# Side-chain replacements in a minibinder against a Nocardia DUF222 protein

The target is a DUF222 domain-containing protein from Nocardia.

Target sequence: MIDHGHNGFEIPPGPLAGWGADTALLGQLVGAAFDECPSCPEALLALVGESAPTTAQLVERACAAVIDTLGGIPVDLADVANVDSPVPIGFRRLALTVAERGGPAELAAQSEGLSVADRHAAARTATAVFVSEIRAGNQQLRRV

Starting binder sequence: FSKLEALSVFLAIKKGESLDVEEWPEDVLEYIVGMGFRYIQINGVEKIATSKEELRKHIEEVNARN

Folding the sequences together gives this model.
Amino acid sequence: MIDHGHNGFEIPPGPLAGWGADTALLGQLVGAAFDECPSCPEALLALVGESAPTTAQLVERACAAVIDTLGGIPVDLADVANVDSPVPIGFRRLALTVAERGGPAELAAQSEGLSVADRHAAARTATAVFVSEIRAGNQQLRRV
Amino acid sequence: FSKLEALSVFLAIKKGESLDVEEWPEDVLEYIVGMGFRYIQINGVEKIATSKEELRKHIEEVNARN
């Protein structure tokens, strides 16, 4: 088991860094999820979900990883009109804003408009996307 | 099933990669169908996979390209 308390990933700061996003917390969350820790990801997701800018940054960074891999964000991930989607609405709204090239103010506002529960779900989905891209070798991030 | 597994499969199909898993769990396929999985046919027409059977057929076609 890799130490998850001090072996987070070094996440490049996104456009939300100047808007109060906690990049170090995101590195710890992604590292704990990558290591498959049974308890730390849930506690870290709760902290991320309390912060609108931190949630927005996580979704934006996950989407940036997908853009690096695919050249764009698949519409399916950002389909806000699909009421039956298992992808949380918070994730889909934020991903759509990224796909439409929304700036940090728009991302922060979209995230602020979500409930804490919706931010928590969006962060969980974004973490899964990000971990998937790291495990596939599509993101080369340093472990601290 | 896990959300990570379903999203990993989803992303792999979108990349056009052959999937290494010989057996796909039904709930992974249900997740992806629920997303409204979009793909483009050879004639350029966009389609949405509306069943696990349609999704499975598309995955087989992607695998055959590789």

All structures and outcomes here are computed predictions, not experimental measurements.

## Alanine in place of Leu4

The binder's Leu4, in its first helix, rests against Ala128, Val131 and Ser132 on a target helix. With alanine there, contact with the target should weaken greatly. No reliable bound arrangement emerges, perhaps because a lone methyl group cannot reach across to that helix. Leu4 stays.

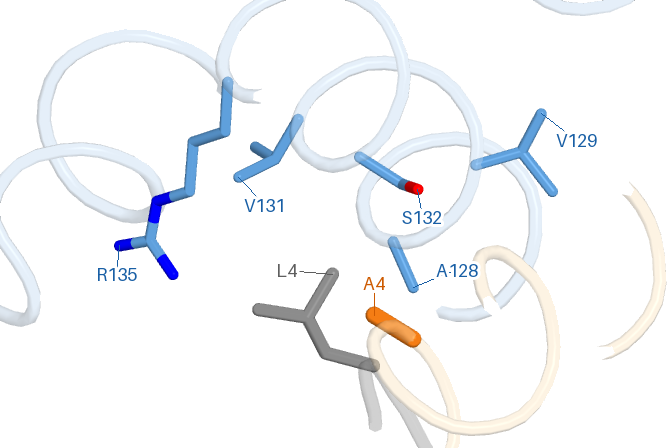
Alanine in place of Leu4, overlaid on the earlier pose near target Ala128, Val131 and Ser132, with the old side chain gray, the new orange and target residues blue. Only one of the repeated predictions is pictured each time, with dashes for its possible hydrogen bonds; only those that persist from model to model count as bonds in the text.

## Lysine in place of Met35

Met35, in the binder's second helix, touches target Asp76, Leu77, Pro86 and Val87 and makes a backbone hydrogen bond to Asn82. Incorporating lysine is predicted to reduce affinity sharply. The mutant cannot be placed with confidence; this largely nonpolar site probably resists burying a charge. Met35 stays.

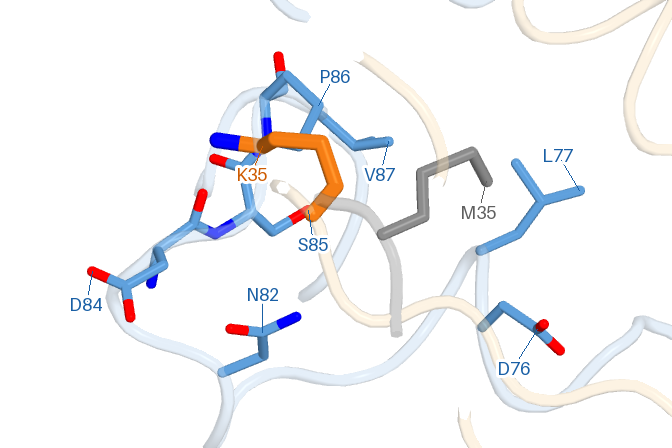
Lysine in place of Met35, overlaid on the earlier pose near target Leu77, Pro86 and Val87.

## Histidine, isoleucine and tyrosine in place of Ser8, Tyr31 and Arg38

The binder's Ser8 hydrogen-bonds to target Ser132, and its Tyr31 covers the target's loop residues Pro86 and Val87. Its Arg38, on a strand, touches target Val75, with a backbone hydrogen bond to Asp76 and a salt bridge to Asp79. In this triple mutant, the predicted hold is far weaker. No dependable pose emerges, and no single replacement can be blamed. All are dropped.

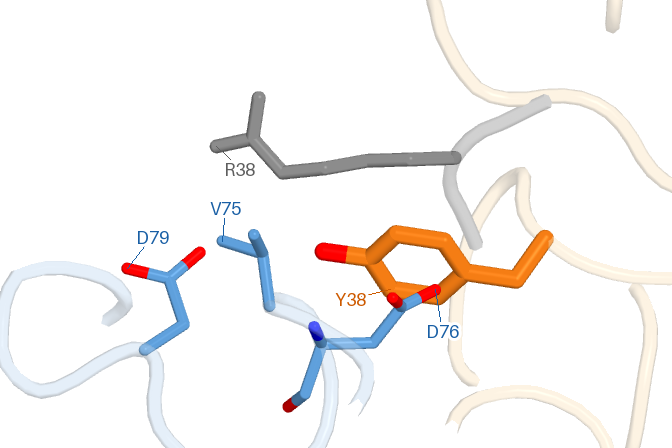
Tyrosine in place of Arg38, overlaid on the earlier pose near target Val75, Asp76 and Asp79.

## Valine in place of Phe10

The binder's Phe10 lies against target Pro74, Asp76 and Leu77. The valine mutant's engagement is expected to fade severely. Its placement is uncertain, but a short, branched side chain presumably cannot cover what the ring does. Phe10 stays.

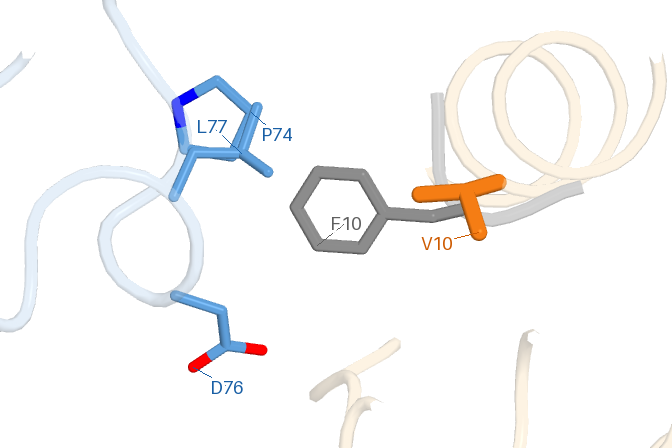
Valine in place of Phe10, beside target Pro74, Asp76 and Leu77.

## Arginine in place of Lys15

The binder's Lys15 touches target Thr69 and Leu70 and forms a salt bridge with Glu133. When arginine replaces it, contact should strengthen. The same partners remain, and the binder's Phe1 gains contact with target Ala33, Pro41 and Leu45. Arginine's broad charged group may pair better with glutamate, though the contacts do not establish this. This becomes the best design so far.

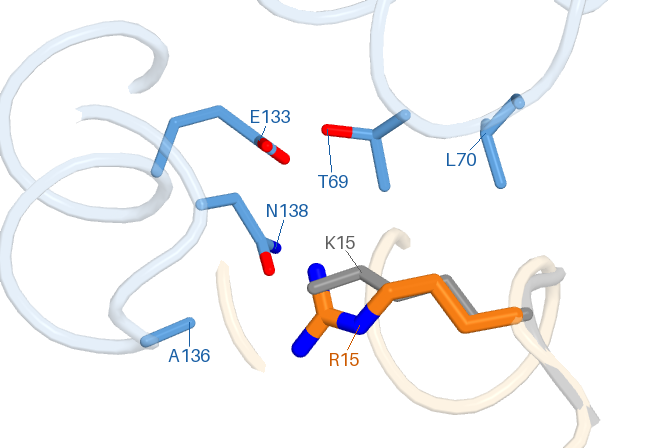
Arginine in place of Lys15, beside target Thr69, Leu70 and Glu133.

## Isoleucine, phenylalanine and isoleucine in place of Phe1, Leu4 and Arg38

The binder's Phe1 now touches target Ala33, Pro41, Leu45 and Arg124; its Leu4 meets the target's Ala128 patch, and its Arg38 pairs with target Asp79. Incorporating all three replacements is predicted to reduce affinity greatly. Crowding at position 4 is plausible, but without a trustworthy pose the cause stays open. None is kept.

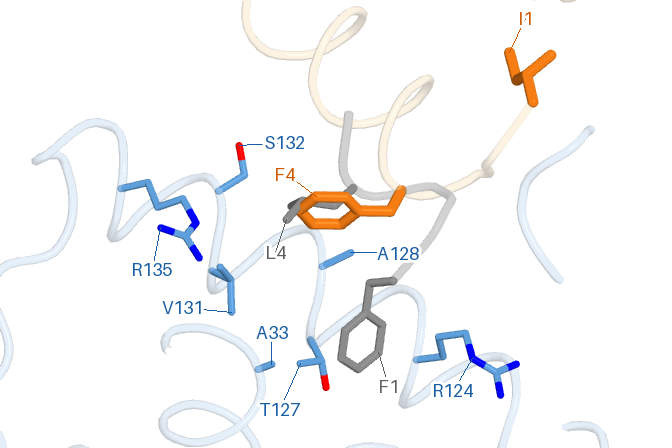
Phenylalanine in place of Leu4 and isoleucine in place of Phe1, near target Ala33, Arg124 and Ala128.

## Lysine in place of Phe37

Phe37, in a binder loop, only grazes target Asp76. In the lysine mutant, the computed hold is far weaker, with no convincing bound arrangement. So slight a contact does not explain the loss; the ring may instead support the binder's own fold. Phe37 stays.

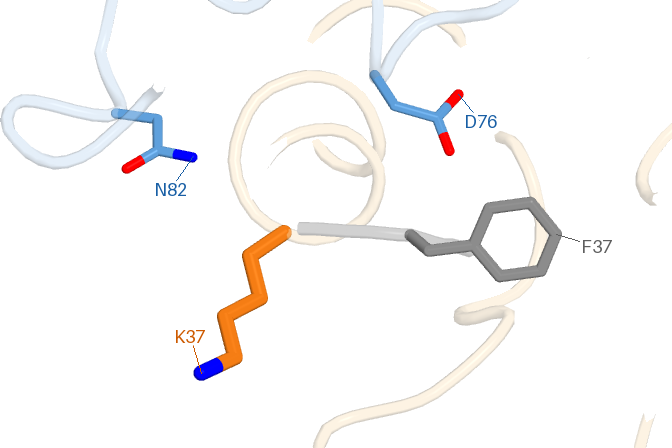
Lysine in place of Phe37, overlaid on the earlier pose near target Asp76 and Asn82.

## Methionine in place of Tyr31

The binder's Tyr31 spans target Pro86 and Val87. With methionine, modelled engagement fades. The new side chain reaches only Pro86, and the binder's Phe1 loses its recently gained contacts, although the first helix adds others. A broad ring probably covers this loop better than a flexible chain. Tyr31 stays.

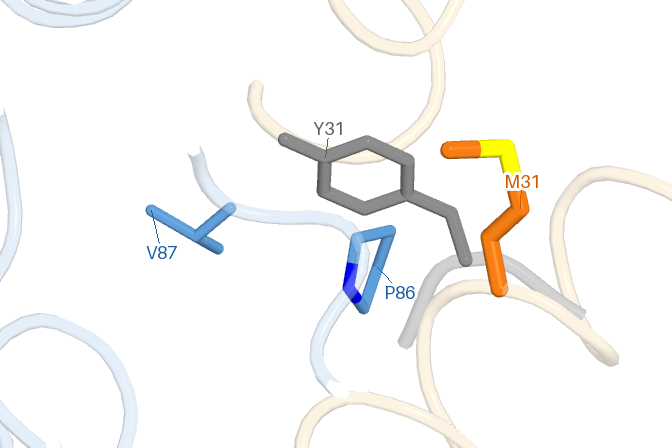
Methionine in place of Tyr31, beside target Pro86 and Val87.

## Glutamate in place of Leu4

The binder's Leu4 contacts target Ala128, Val131 and Ser132. When glutamate replaces it, binding should persist about unchanged. Of those partners only Ala128 remains; the binder's Leu11 gains target Val129, while its Phe1 loses contacts. Given the alanine result, sufficient length may matter more here than nonpolar character. The replacement is not kept.

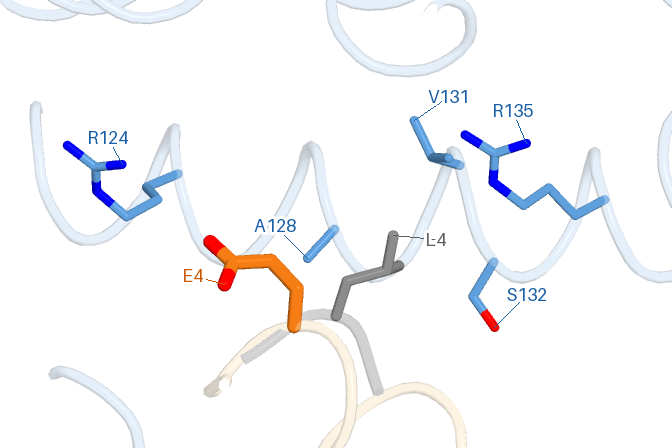
Glutamate in place of Leu4, near target Arg124, Ala128 and Arg135.

## Glutamate in place of Lys3

The binder's Lys3 has no lasting contact with the target. Incorporating glutamate is predicted to boost affinity. Glu3 touches and hydrogen-bonds to target Thr125, while the binder's Phe1 leaves target Ala33, Pro41 and Leu45. The new bond probably helps, and a negative charge may suit the target's nearby Arg124. This becomes the best design so far.

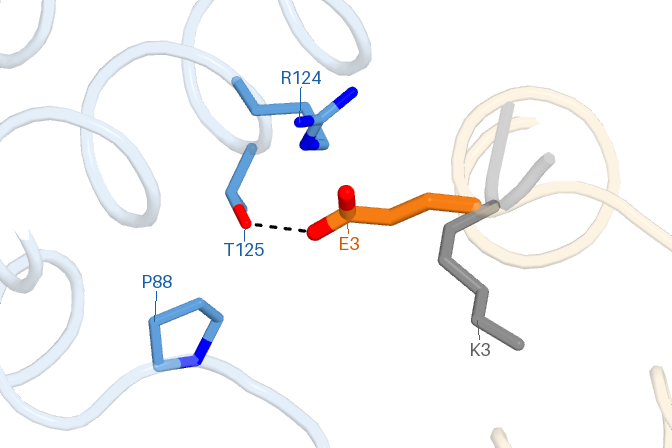
Glutamate in place of Lys3, near target Pro88, Arg124 and Thr125.

## Tryptophan in place of Arg38

The binder's Arg38 now lies against target Val75 and Asp76, with a backbone hydrogen bond to the latter. In the tryptophan mutant, the predicted hold is far weaker. Trp38 merely brushes Asp76 and the bond is gone, suggesting that the bulky double ring keeps the strand from seating. Arg38 stays.

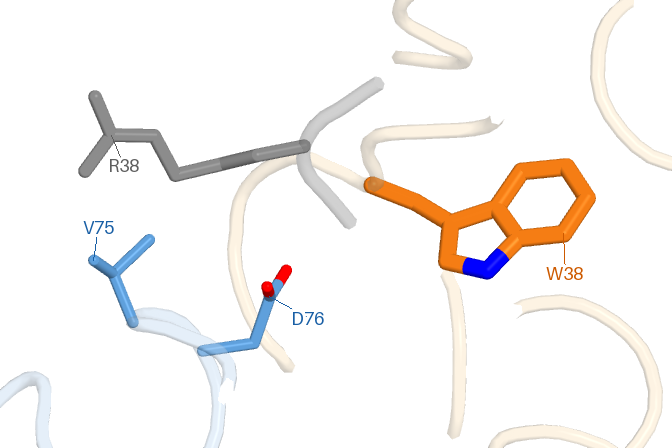
Tryptophan in place of Arg38, beside target Val75 and Asp76.

## Isoleucine, tryptophan and lysine in place of Trp24, Tyr31 and Gly34

The binder's Trp24 has no consistent target contact, its Tyr31 covers target Pro86 and Val87, and its Gly34 makes a backbone hydrogen bond to target Asn82. This mutant's engagement is expected to intensify greatly.

Trp31 covers the same pair, Lys34 keeps the bond and adds contact with target Pro86, and Ile24 stays off the interface. The binder's Leu7 also gains target Val129. Fuller coverage of the loop may explain the gain, but no replacement can be credited alone. All three enter the best design so far.

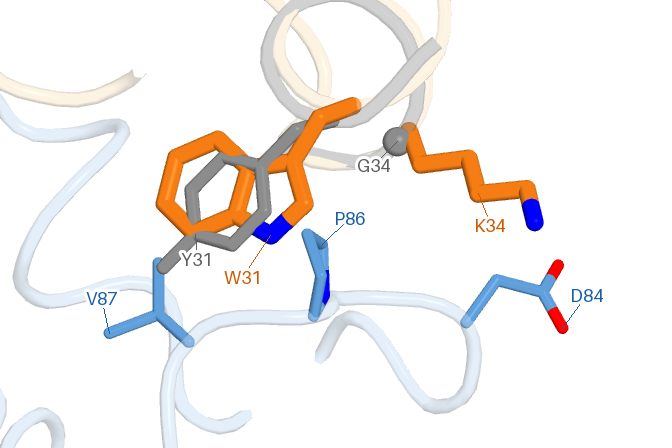
Lysine in place of Gly34 and tryptophan in place of Tyr31, near target Asp84, Pro86 and Val87.

## Phenylalanine in place of Arg38

Here the binder's Arg38 touches target Val75 and Asp76 and forms a salt bridge with Asp79. With phenylalanine, binding should remain about the same. The salt bridge goes, but the Val75 contact and the backbone hydrogen bond to Asp76 survive, so these probably matter more than charge. Arg38 stays.

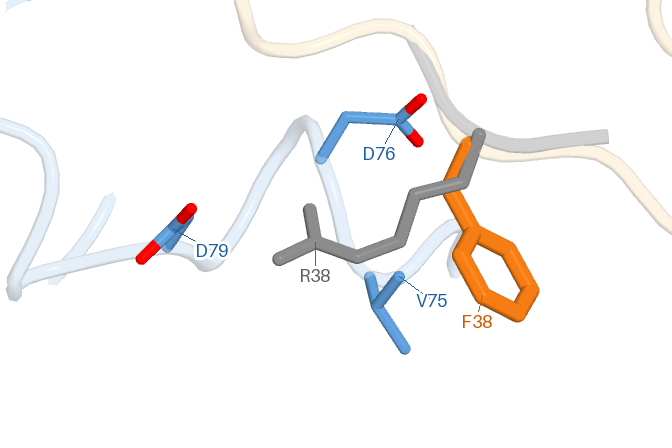
Phenylalanine in place of Arg38, beside target Val75, Asp76 and Asp79.

## Glutamine, histidine and glutamate in place of Leu4, Ser8 and Met35

The binder's Leu4 and Ser8 meet the target helix around Ser132, while its Met35 nestles among target Asp76, Leu77, Pro86 and Val87. Incorporating these replacements is predicted to reduce affinity.

Gln4 touches only target Ala128, and His8 keeps the hydrogen bond to target Ser132. Glu35 loses methionine's packing and approaches the like-charged target Asp79, which loses its salt bridge to the binder's Arg38. Repulsion may outweigh new contacts along the first helix, though it is not tested separately. None is kept.

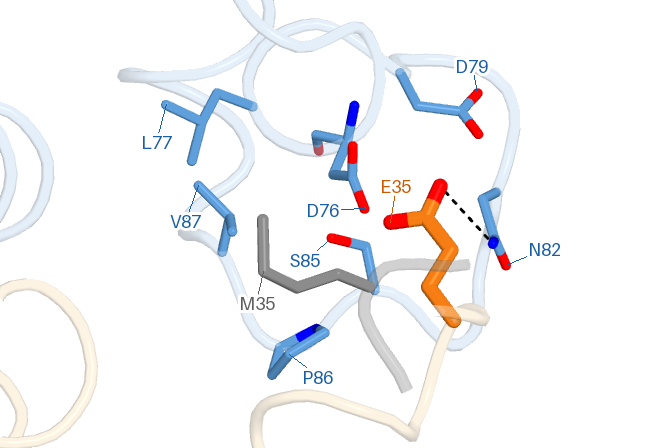
Glutamate in place of Met35, near target Leu77, Asp79 and Asn82.

## Tyrosine, leucine and phenylalanine in place of Lys14, Arg15 and Trp31

The binder's Lys14 and Arg15 form salt bridges with target Asp76 and Glu133 respectively, and its Trp31 covers target Pro86 and Val87. In this mutant, the modelled hold is far weaker. Tyr14 and Leu15 preserve the packing around target Leu70 but lose both bridges, and Phe31 misses target Val87. Either kind of loss could contribute. All three are dropped.

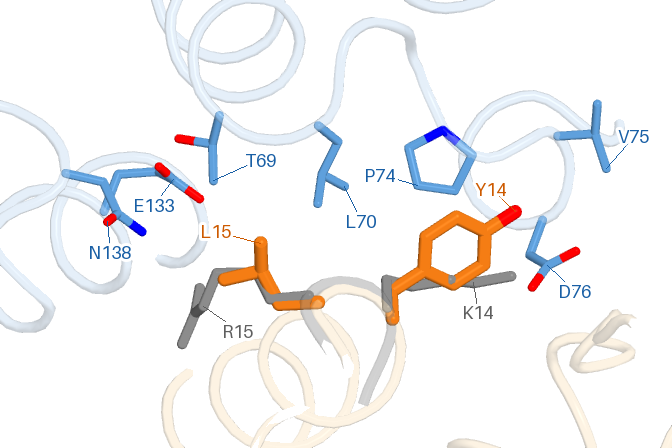
Tyrosine in place of Lys14 and leucine in place of Arg15, near target Leu70, Asp76 and Glu133.

## Glutamate in place of Trp31

The binder's Trp31 lies across target Pro86 and Val87. With glutamate, predicted engagement fades. Glu31 reaches only Pro86; the binder's Glu3 also loses target Thr125 and its Met35 loses target Asp76, although its Phe1 gains contacts. A smaller, charged side chain seems a poor cover for this nonpolar patch. Trp31 stays.

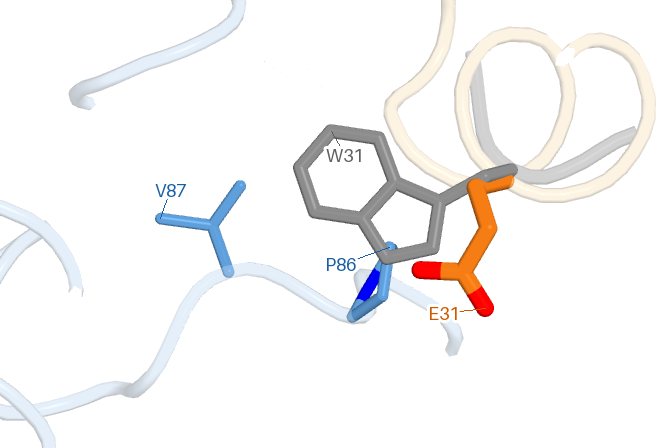
Glutamate in place of Trp31, beside target Pro86 and Val87.

## Tyrosine in place of Arg38

The binder's Arg38 engages target Val75, Asp76 and Asp79. When tyrosine alone is introduced, binding should persist roughly unchanged. Like phenylalanine, it keeps the Val75 contact and the backbone hydrogen bond to Asp76, suggesting that a single ring fits. Arg38 stays.

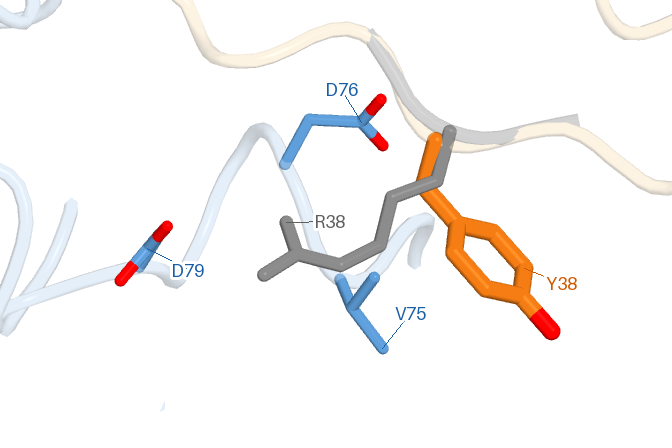
Tyrosine in place of Arg38, beside target Val75, Asp76 and Asp79.

## Valine in place of Leu7

The binder's Leu7 leans on target Val129. Incorporating valine is not expected to alter affinity appreciably. Val7 touches both Ala128 and Val129 on the target, so a smaller nonpolar side chain appears sufficient. Leu7 stays.

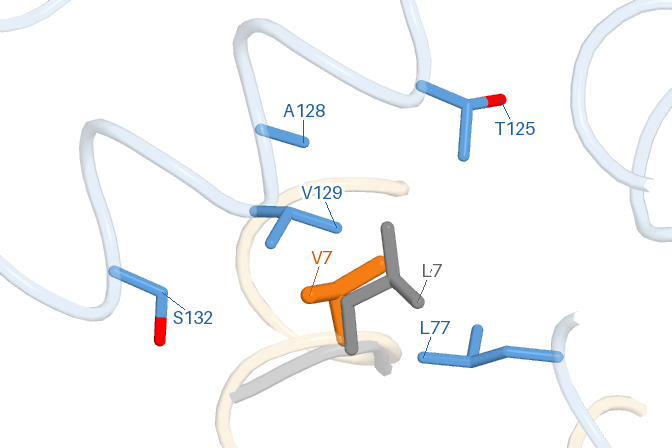
Valine in place of Leu7, near target Ala128 and Val129.

## The final design and what the target wants

The best design overall carries glutamate in place of Lys3, arginine in place of Lys15, isoleucine in place of Trp24, tryptophan in place of Tyr31 and lysine in place of Gly34. It is predicted to bind far better than the start, with a confidently modelled interface.

Final binder sequence: FSELEALSVFLAIKRGESLDVEEIPEDVLEWIVKMGFRYIQINGVEKIATSKEELRKHIEEVNARN

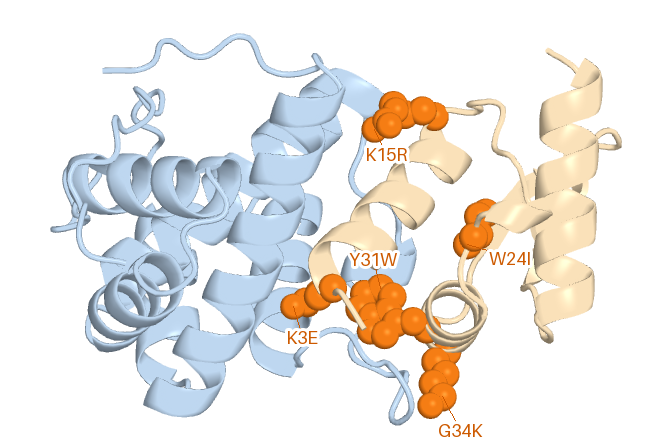
The final complex, with the target pale blue, the binder pale orange and side chains that differ from the start as orange spheres.

Along the binder's first helix, the predictions favor glutamate at position 3 for target Thr125, more reach than alanine at 4, and phenylalanine at 10 against target Pro74 and Leu77. They favor arginine at 15 for target Glu133, and probably a positive charge at 14 for target Asp76.

On the second helix, they favor a large aromatic at 31 spanning target Pro86 and Val87, with methionine at 35 alongside. Lysine at 34 may help, but is tested only in combination. Binder position 38 accepts arginine, phenylalanine or tyrosine, each preserving the backbone hydrogen bond to target Asp76.

The predictions argue against alanine at binder position 4, valine at 10, methionine or glutamate at 31, charge at 35, tryptophan at 38, and lysine in place of Phe37, even though that ring scarcely meets the target.